# Mutations in a minibinder against a bacterial DUF2132 protein

The target is a DUF2132 domain-containing protein from bacteria.

Target sequence: MPAHPDEARDDNGYLIRELHGVKLAEILNYLVQHYGWQELDRLIRINCFANNPTIKSSLNFLRRMPWAREKVEQLYIDTRTDEVLRQQREGTKKAAGPEGAGGQQRVG

Starting minibinder: MDPEIRRMSDAELKRRMREVIVRLERYAEEAPQFKRMVALLREGVEPIEEYTTSELQNNLQFMIELRREIEEAIRRAAQ

The two are predicted to dock like this:
Amino acid sequence: MPAHPDEARDDNGYLIRELHGVKLAEILNYLVQHYGWQELDRLIRINCFANNPTIKSSLNFLRRMPWAREKVEQLYIDTRTDEVLRQQREGTKKAAGPEGAGGQQRVG
Amino acid sequence: MDPEIRRMSDAELKRRMREVIVRLERYAEEAPQFKRMVALLREGVEPIEEYTTSELQNNLQFMIELRREIEEAIRRAAQ
Repeated sequence: MPAHPDEARDDNGYLIRELHGVKLAEILNYLVQHYGWQELDRLIRINCFANNPTIKSSLNFLRRMPWAREKVEQLYIDTRTDEVLRQQREGTKKAAGPEGAGGQQRVG
Repeated sequence: MDPEIRRMSDAELKRRMREVIVRLERYAEEAPQFKRMVALLREGVEPIEEYTTSELQNNLQFMIELRREIEEAIRRAAQ
């Protein structure tokens, strides 16, 4: 059980902060599903998320702009790390049955 | 986006991007925690002639915001 965000690991045992083989498209799809385009626009403040964004147009932008890609990757790391740490705390407090799949999360 | 950036021509955007990246590189020597991001920006400037207007605007806006962040960090370290 990780005691520190730097130790958070995915289901395959890899450190989340190292991204280990995760493709940019997978990262972007995850973030869009997790936050939605409007919240992504607020969190990163990149025009490609504000003006009729699509996965394709955003990937094209991020691939050309290393600084923007870095910001998106860091948000992914932070988001996955928080999710893993939250799930581990809830798992140690309460052994929920199959209905606990997907976990509960405070909605901001 | 800064309204001034929206009014700039592509030539002005490129000139400003080339000017600001040099300043960011100087600042990064005083604030090493920003060196990685500034290096990524320098890499992004290489294909500057191939950017659309929107891409130029996005780059310049981010560079100006980062410059302010670094200046603030340097000021705080001096206090």

All structures are computer models, and every binding effect is a prediction from scoring their interfaces, not a measurement.

Round 1. The starting design is the first reference, meaning the best design so far. Mutating it with R36N, L41H, N59M and F62V gives a much poorer predicted binder, with no reliable pose. In the reference, R36 forms a salt bridge with target E70, while L41, N59 and F62 all lie against target W67, N59 also hydrogen bonding to it. The mutations' individual effects cannot be separated.

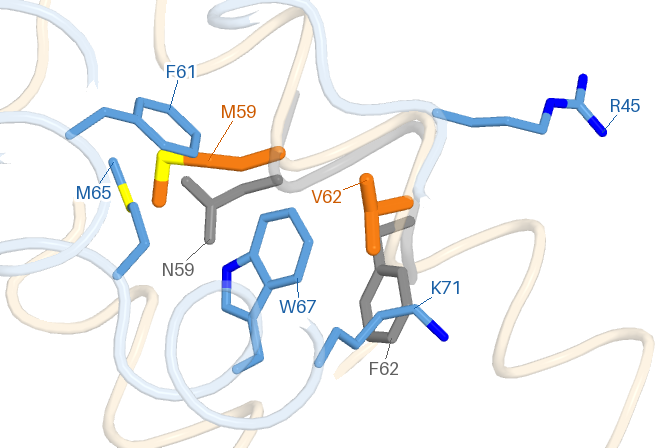
F62V and N59M overlaid on the reference pose near target M65, W67 and K71, with old side chains in gray, new ones in orange and target residues in blue. These views use one predicted model apiece and draw its polar contacts as dashes; a bond that most other predictions lack is treated as absent in the text.

Round 2. L40F is disfavored by the calculation. L40, on the binder's third helix, rests against target P66 and E70, whereas the phenylalanine variant cannot be placed with confidence. A rigid aromatic ring may be too bulky for the space leucine fills.

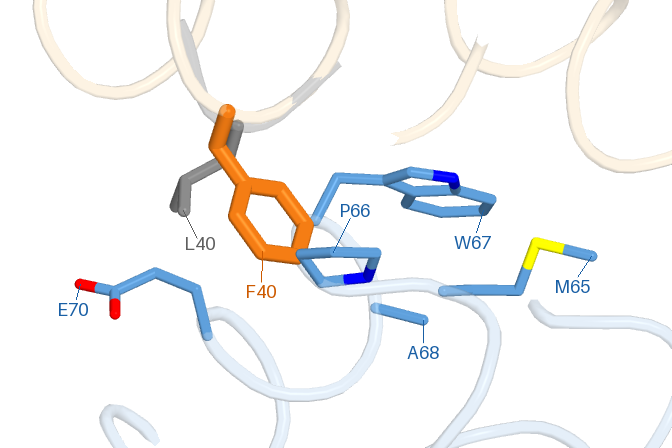
L40F overlaid on the reference pose near target P66, W67 and E70.

Round 3. With M1I, L40I, E43M and Y51I, the modelled interaction gets much weaker and the pose becomes uncertain. Binder M1 and E43 only graze the target, so the likelier causes are the changes to L40, against target P66 and E70, and to the loop residue Y51, against target M65.

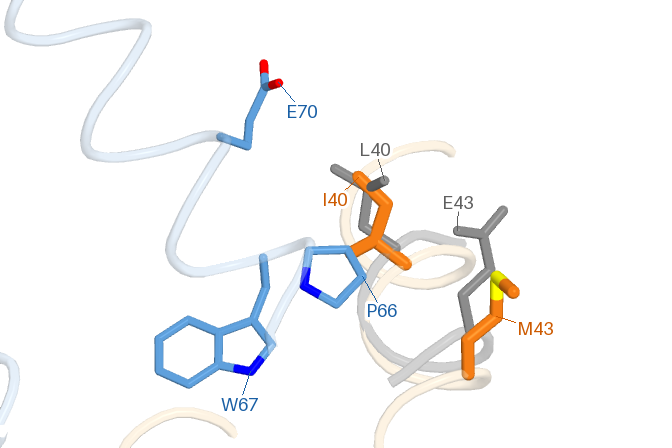
L40I and E43M overlaid on the reference pose beside target P66, W67 and E70.

Round 4. N58D is strongly favored by the calculation and becomes the reference. N58, on the fourth helix, hydrogen bonds to target N47 and lies against F61. Aspartate keeps these contacts, adds a hydrogen bond to the N47 backbone and reaches I46. A carboxylate is a good acceptor for a backbone NH, so it plausibly anchors this target loop without added bulk. Nearby, binder S54 gains hydrogen bonds to target N47, and binder E65 gains a salt bridge with target R45.

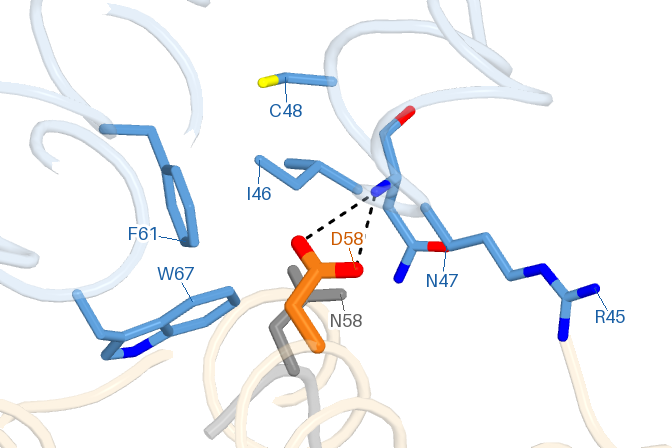
N58D with target I46, N47 and F61.

Round 5. The combination Y51A, E55D, D58Y and F62W is predicted to bind far more weakly, and no dependable pose emerges. It replaces the aspartate at target N47 with a large ring, shortens the acid that pairs with target R64, trims the side chain on target M65 and enlarges the one on W67. Any of these could contribute.

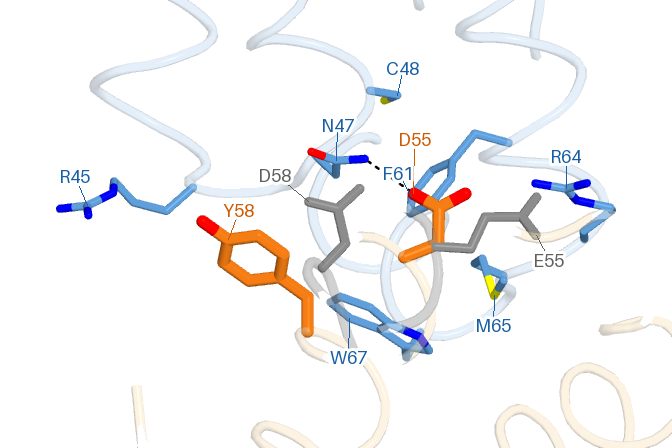
D58Y and E55D among target N47, F61, R64 and M65.

Round 6. G44P yields a better predicted binder and is carried forward. G44, in the third helix, has no persistent target contact, and proline only brushes target R64 and P66. The larger change is next door, where binder V45 now lies against target R64 and binder E46 forms a salt bridge with it. Proline restricts the backbone and may reshape this stretch to present those neighbors.

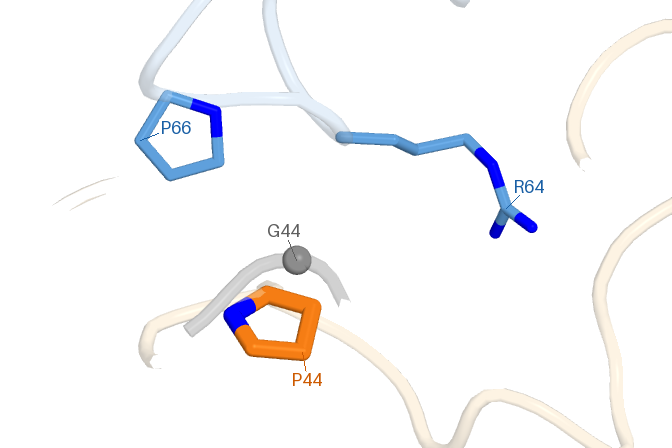
G44P beside target R64 and P66.

Round 7. L41Y is computed to be unfavorable. Both leucine and tyrosine sit against target W67, but with tyrosine, binder M37 loses its own contact with that ring. Binder F62 gains contacts with target R45 and I46, suggesting that the larger side chain shifts the packing around W67 to no net benefit.

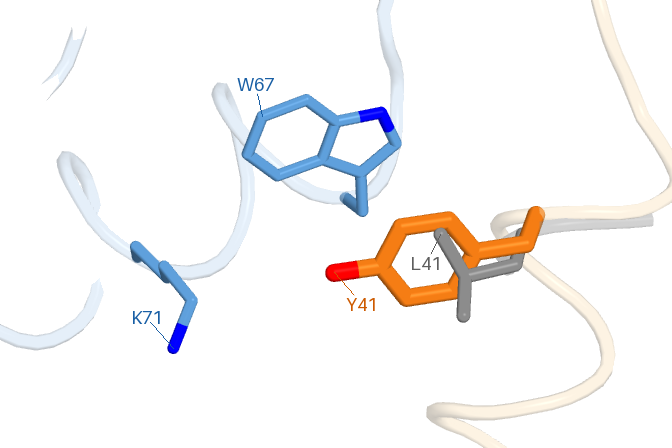
L41Y with target W67 and K71.

Round 8. R36Q, E46T, E50Q and E55H together make a much poorer predicted binder, for which the model finds no convincing placement. R36 gives up the charge that pairs with target E70, and E46 and E55 lose those that pair with target R64, which E50 also skims. Lost charge complementarity is a reasonable explanation, though no single mutation is isolated.

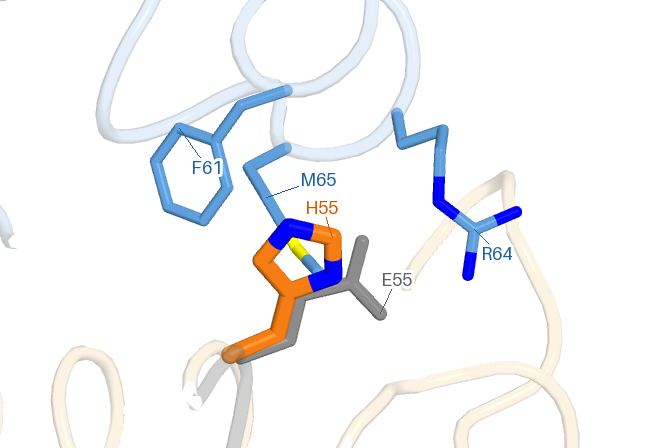
E55H overlaid on the reference pose near target F61, R64 and M65.

Round 9. The set E43A, S54G, N59M and R67L is strongly disfavored by the calculation. Glycine drops the S54 hydrogen bond to target N47. Methionine lies against target M65 and W67 but lacks the N59 hydrogen bond to W67. Binder E43 loses a marginal contact with target P66, and binder position 67 has no lasting contact either way. New packing by binder V45 on target P66 and binder Y51 on target R64 does not make up the difference.

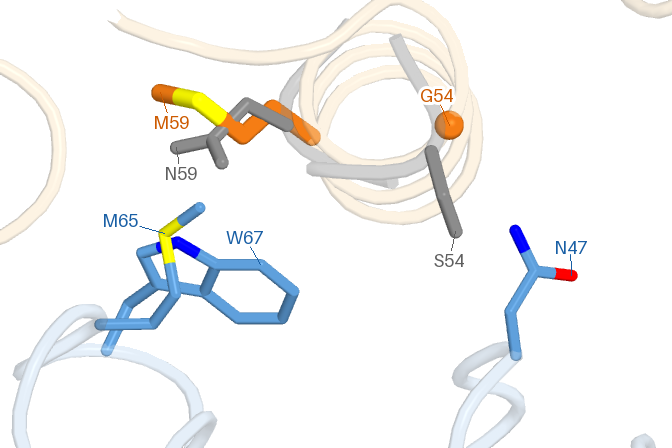
N59M and S54G with target N47, M65 and W67.

Round 10. E46K alone makes the modelled interaction much weaker and leaves the pose unresolved. Binder E46 forms a salt bridge with target R64 in the reference. Lysine removes that attraction and would bring a positive charge near the arginine, so repulsion is a likely part of the cost.

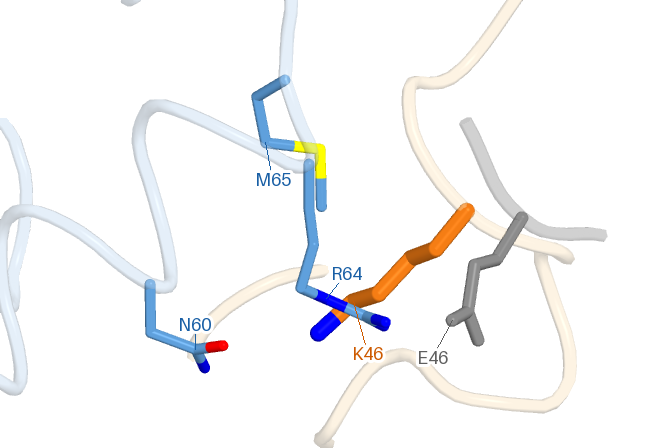
E46K overlaid on the reference pose near target N60, R64 and M65.

Round 11. A variant carrying D58R, Q61A, F62L and E65R is computed to be highly unfavorable, with no trustworthy pose. Arginine cannot accept hydrogen bonds from target N47 as D58 does. Binder Q61 and E65 lie at the edge of target R45, where added positive charge probably fits poorly, and F62L alters the packing on target W67 and K71. The loss belongs to the set as a whole.

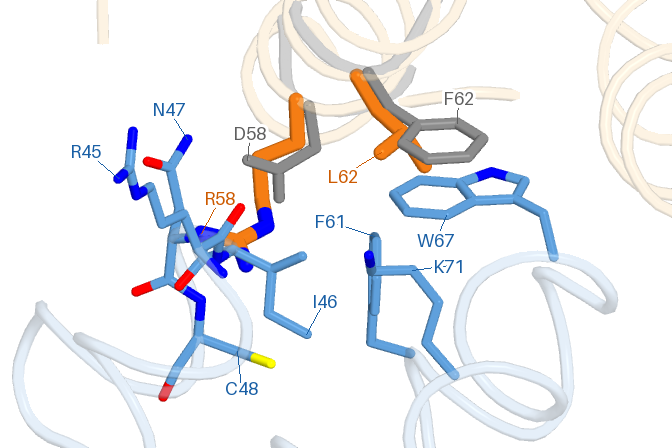
D58R and F62L overlaid on the reference pose among target N47, F61, W67 and K71.

Round 12. Y51A is predicted to bind far more weakly. The tyrosine, in the loop between the third and fourth helices, covers target M65, while alanine makes only a glancing contact with target R64. A methyl group appears too small to shield the hydrophobic methionine.

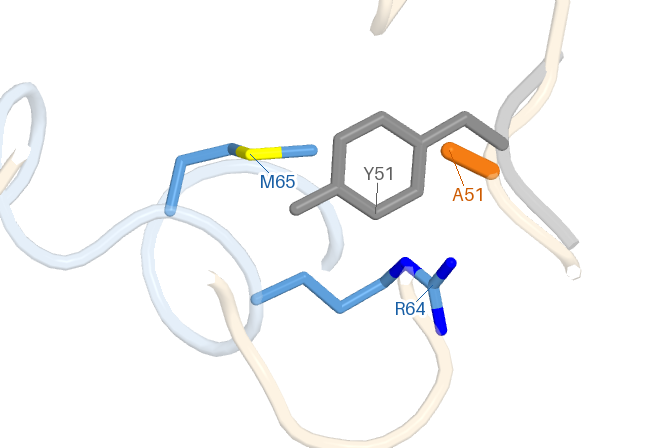
Y51A beside target R64 and M65.

Round 13. F62H produces a much poorer predicted binder, and its position on the target is uncertain. F62, on the fourth helix, lies against target W67 and K71. Histidine keeps a ring but makes it polar, and burying polar atoms there without suitable partners may be costly.

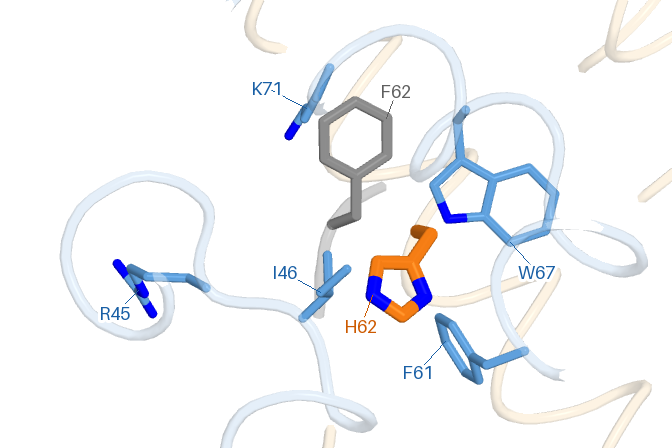
F62H with target F61, W67 and K71.

Round 14. When L40F, E43T, P44L and D58E are combined, the modelled interaction weakens sharply and no reliable pose remains. L40F, at target P66, W67 and E70, was already disfavored alone. E43T and P44L alter light contacts around target P66, and D58E lengthens the acid that bonds to target N47. The effect of that extra length cannot be judged separately.

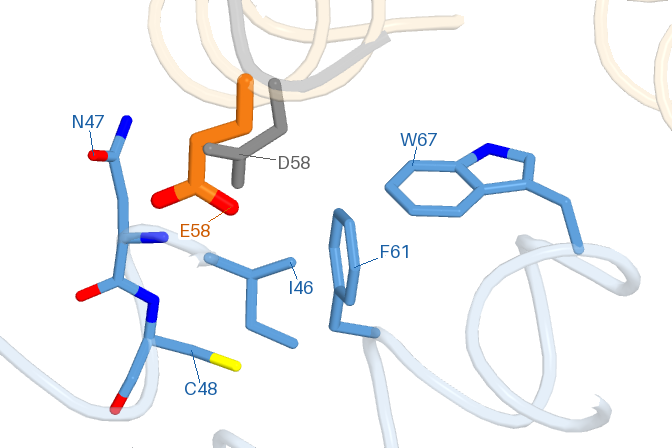
D58E overlaid on the reference pose near target I46, N47 and F61.

Round 15. P44L by itself is strongly disfavored by the calculation, again without a settled pose. Proline makes only slight contact with target R64 and P66, so lost packing hardly explains the result. Leucine may crowd the site or release a useful backbone constraint.

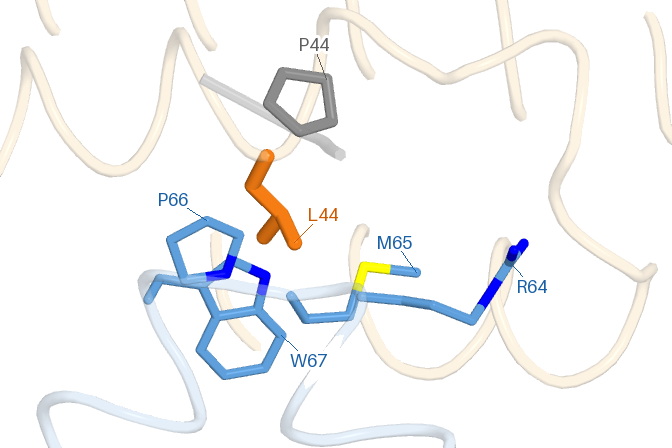
P44L overlaid on the reference pose near target R64, M65 and P66.

Round 16. The variant with P47E, Y51L, N59T and F62G is predicted to bind more tightly and becomes the reference. Binder position 47 has no regular target contact before or after. L51 touches target M65 more lightly than tyrosine did, T59 loses the hydrogen bond to target W67, and G62 gives up most of the packing on W67 and K71. Elsewhere, binder E65 gains a salt bridge with target K71 and binder R36 packs against target E70, while binder V45 and E46 lose their contacts with target R64. Removing the phenylalanine may open a path between E65 and the lysine, but the contacts only partly explain the gain, and no one mutation can be credited.

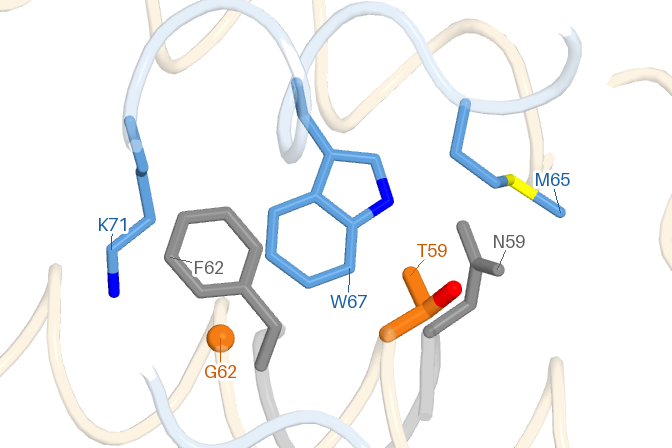
N59T and F62G with target M65, W67 and K71.

Round 17. R6H leaves predicted binding essentially unchanged and is not retained. R6, on the first helix, only skims target N47 and N51, and histidine makes no consistent contact. This peripheral position seems to contribute little.

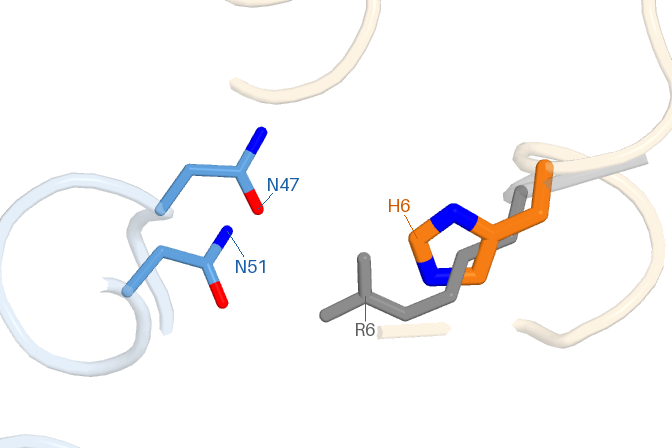
R6H near target N47 and N51.

Round 18. G62I is computed to be unfavorable. Isoleucine restores packing on target W67 and K71, which glycine largely lacks. Binder T59 also gains a hydrogen bond to target W67, and binder E43 and P44 settle against target P66 and M65, respectively. However, the salt bridge between binder E65 and target K71 disappears. In this background, that charge pair may be worth more than the added packing.

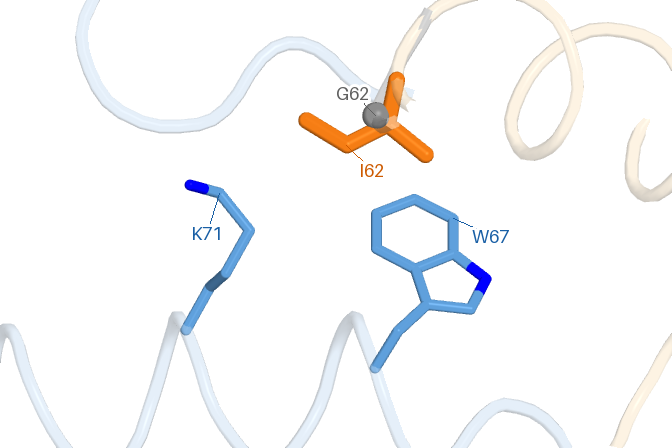
G62I with target W67 and K71.

Round 19. S54L is about neutral in the calculation, and the reference stands. At the start of the fourth helix, the serine hydrogen bond to target N47 gives way to leucine packing on the same residue. The two kinds of contact appear roughly interchangeable here.

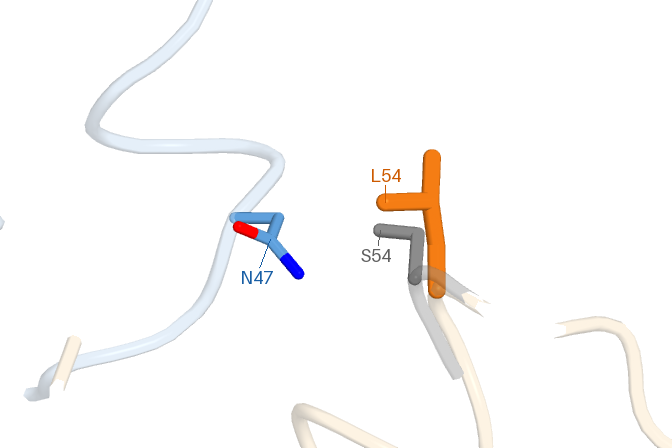
S54L beside target N47.

The best design overall is the round 16 variant, which carries G44P, P47E, Y51L, N58D, N59T and F62G. It is a much better predicted binder than the starting design, and its interface is modelled with confidence.

Final sequence: MDPEIRRMSDAELKRRMREVIVRLERYAEEAPQFKRMVALLREPVEEIEELTTSELQDTLQGMIELRREIEEAIRRAAQ

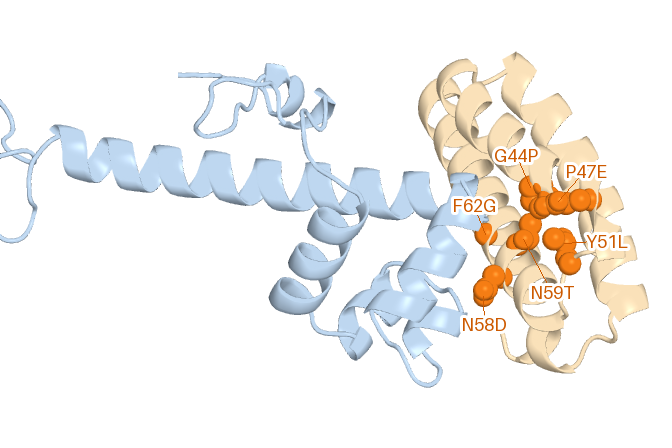
The final complex, with the target in pale blue, the binder in pale orange and side chains that differ from the start as orange spheres.

The predictions favor a binder that anchors the target's R45–N47 loop and surrounds W67 with moderately sized nonpolar side chains. The clearest preference is for aspartate at binder position 58, hydrogen bonded to target N47 and its backbone. Binder Q57 and S54 also bond to N47, although leucine serves about as well at 54. On the third helix, M37, L40, L41 and P44 cover target W67 and its surroundings. Aromatic replacements at 40 or 41 are disfavored, and proline is preferred to glycine or leucine at 44.

Around this core, the favored design matches the target's charges: binder R36 pairs with target E70, binder E55 with target R64, and binder E65 with target R45 and K71. Lysine at binder position 46 is best avoided, although the final design does without the E46 salt bridge. Position 51, near target M65, accommodates tyrosine or, alongside other mutations, leucine, while alanine is strongly disfavored. Position 62 depends on context: histidine fares far worse than phenylalanine, and in the final background glycine is preferred to isoleucine. There, the predictions favor leaving room, apparently for the salt bridge to target K71, over adding more packing.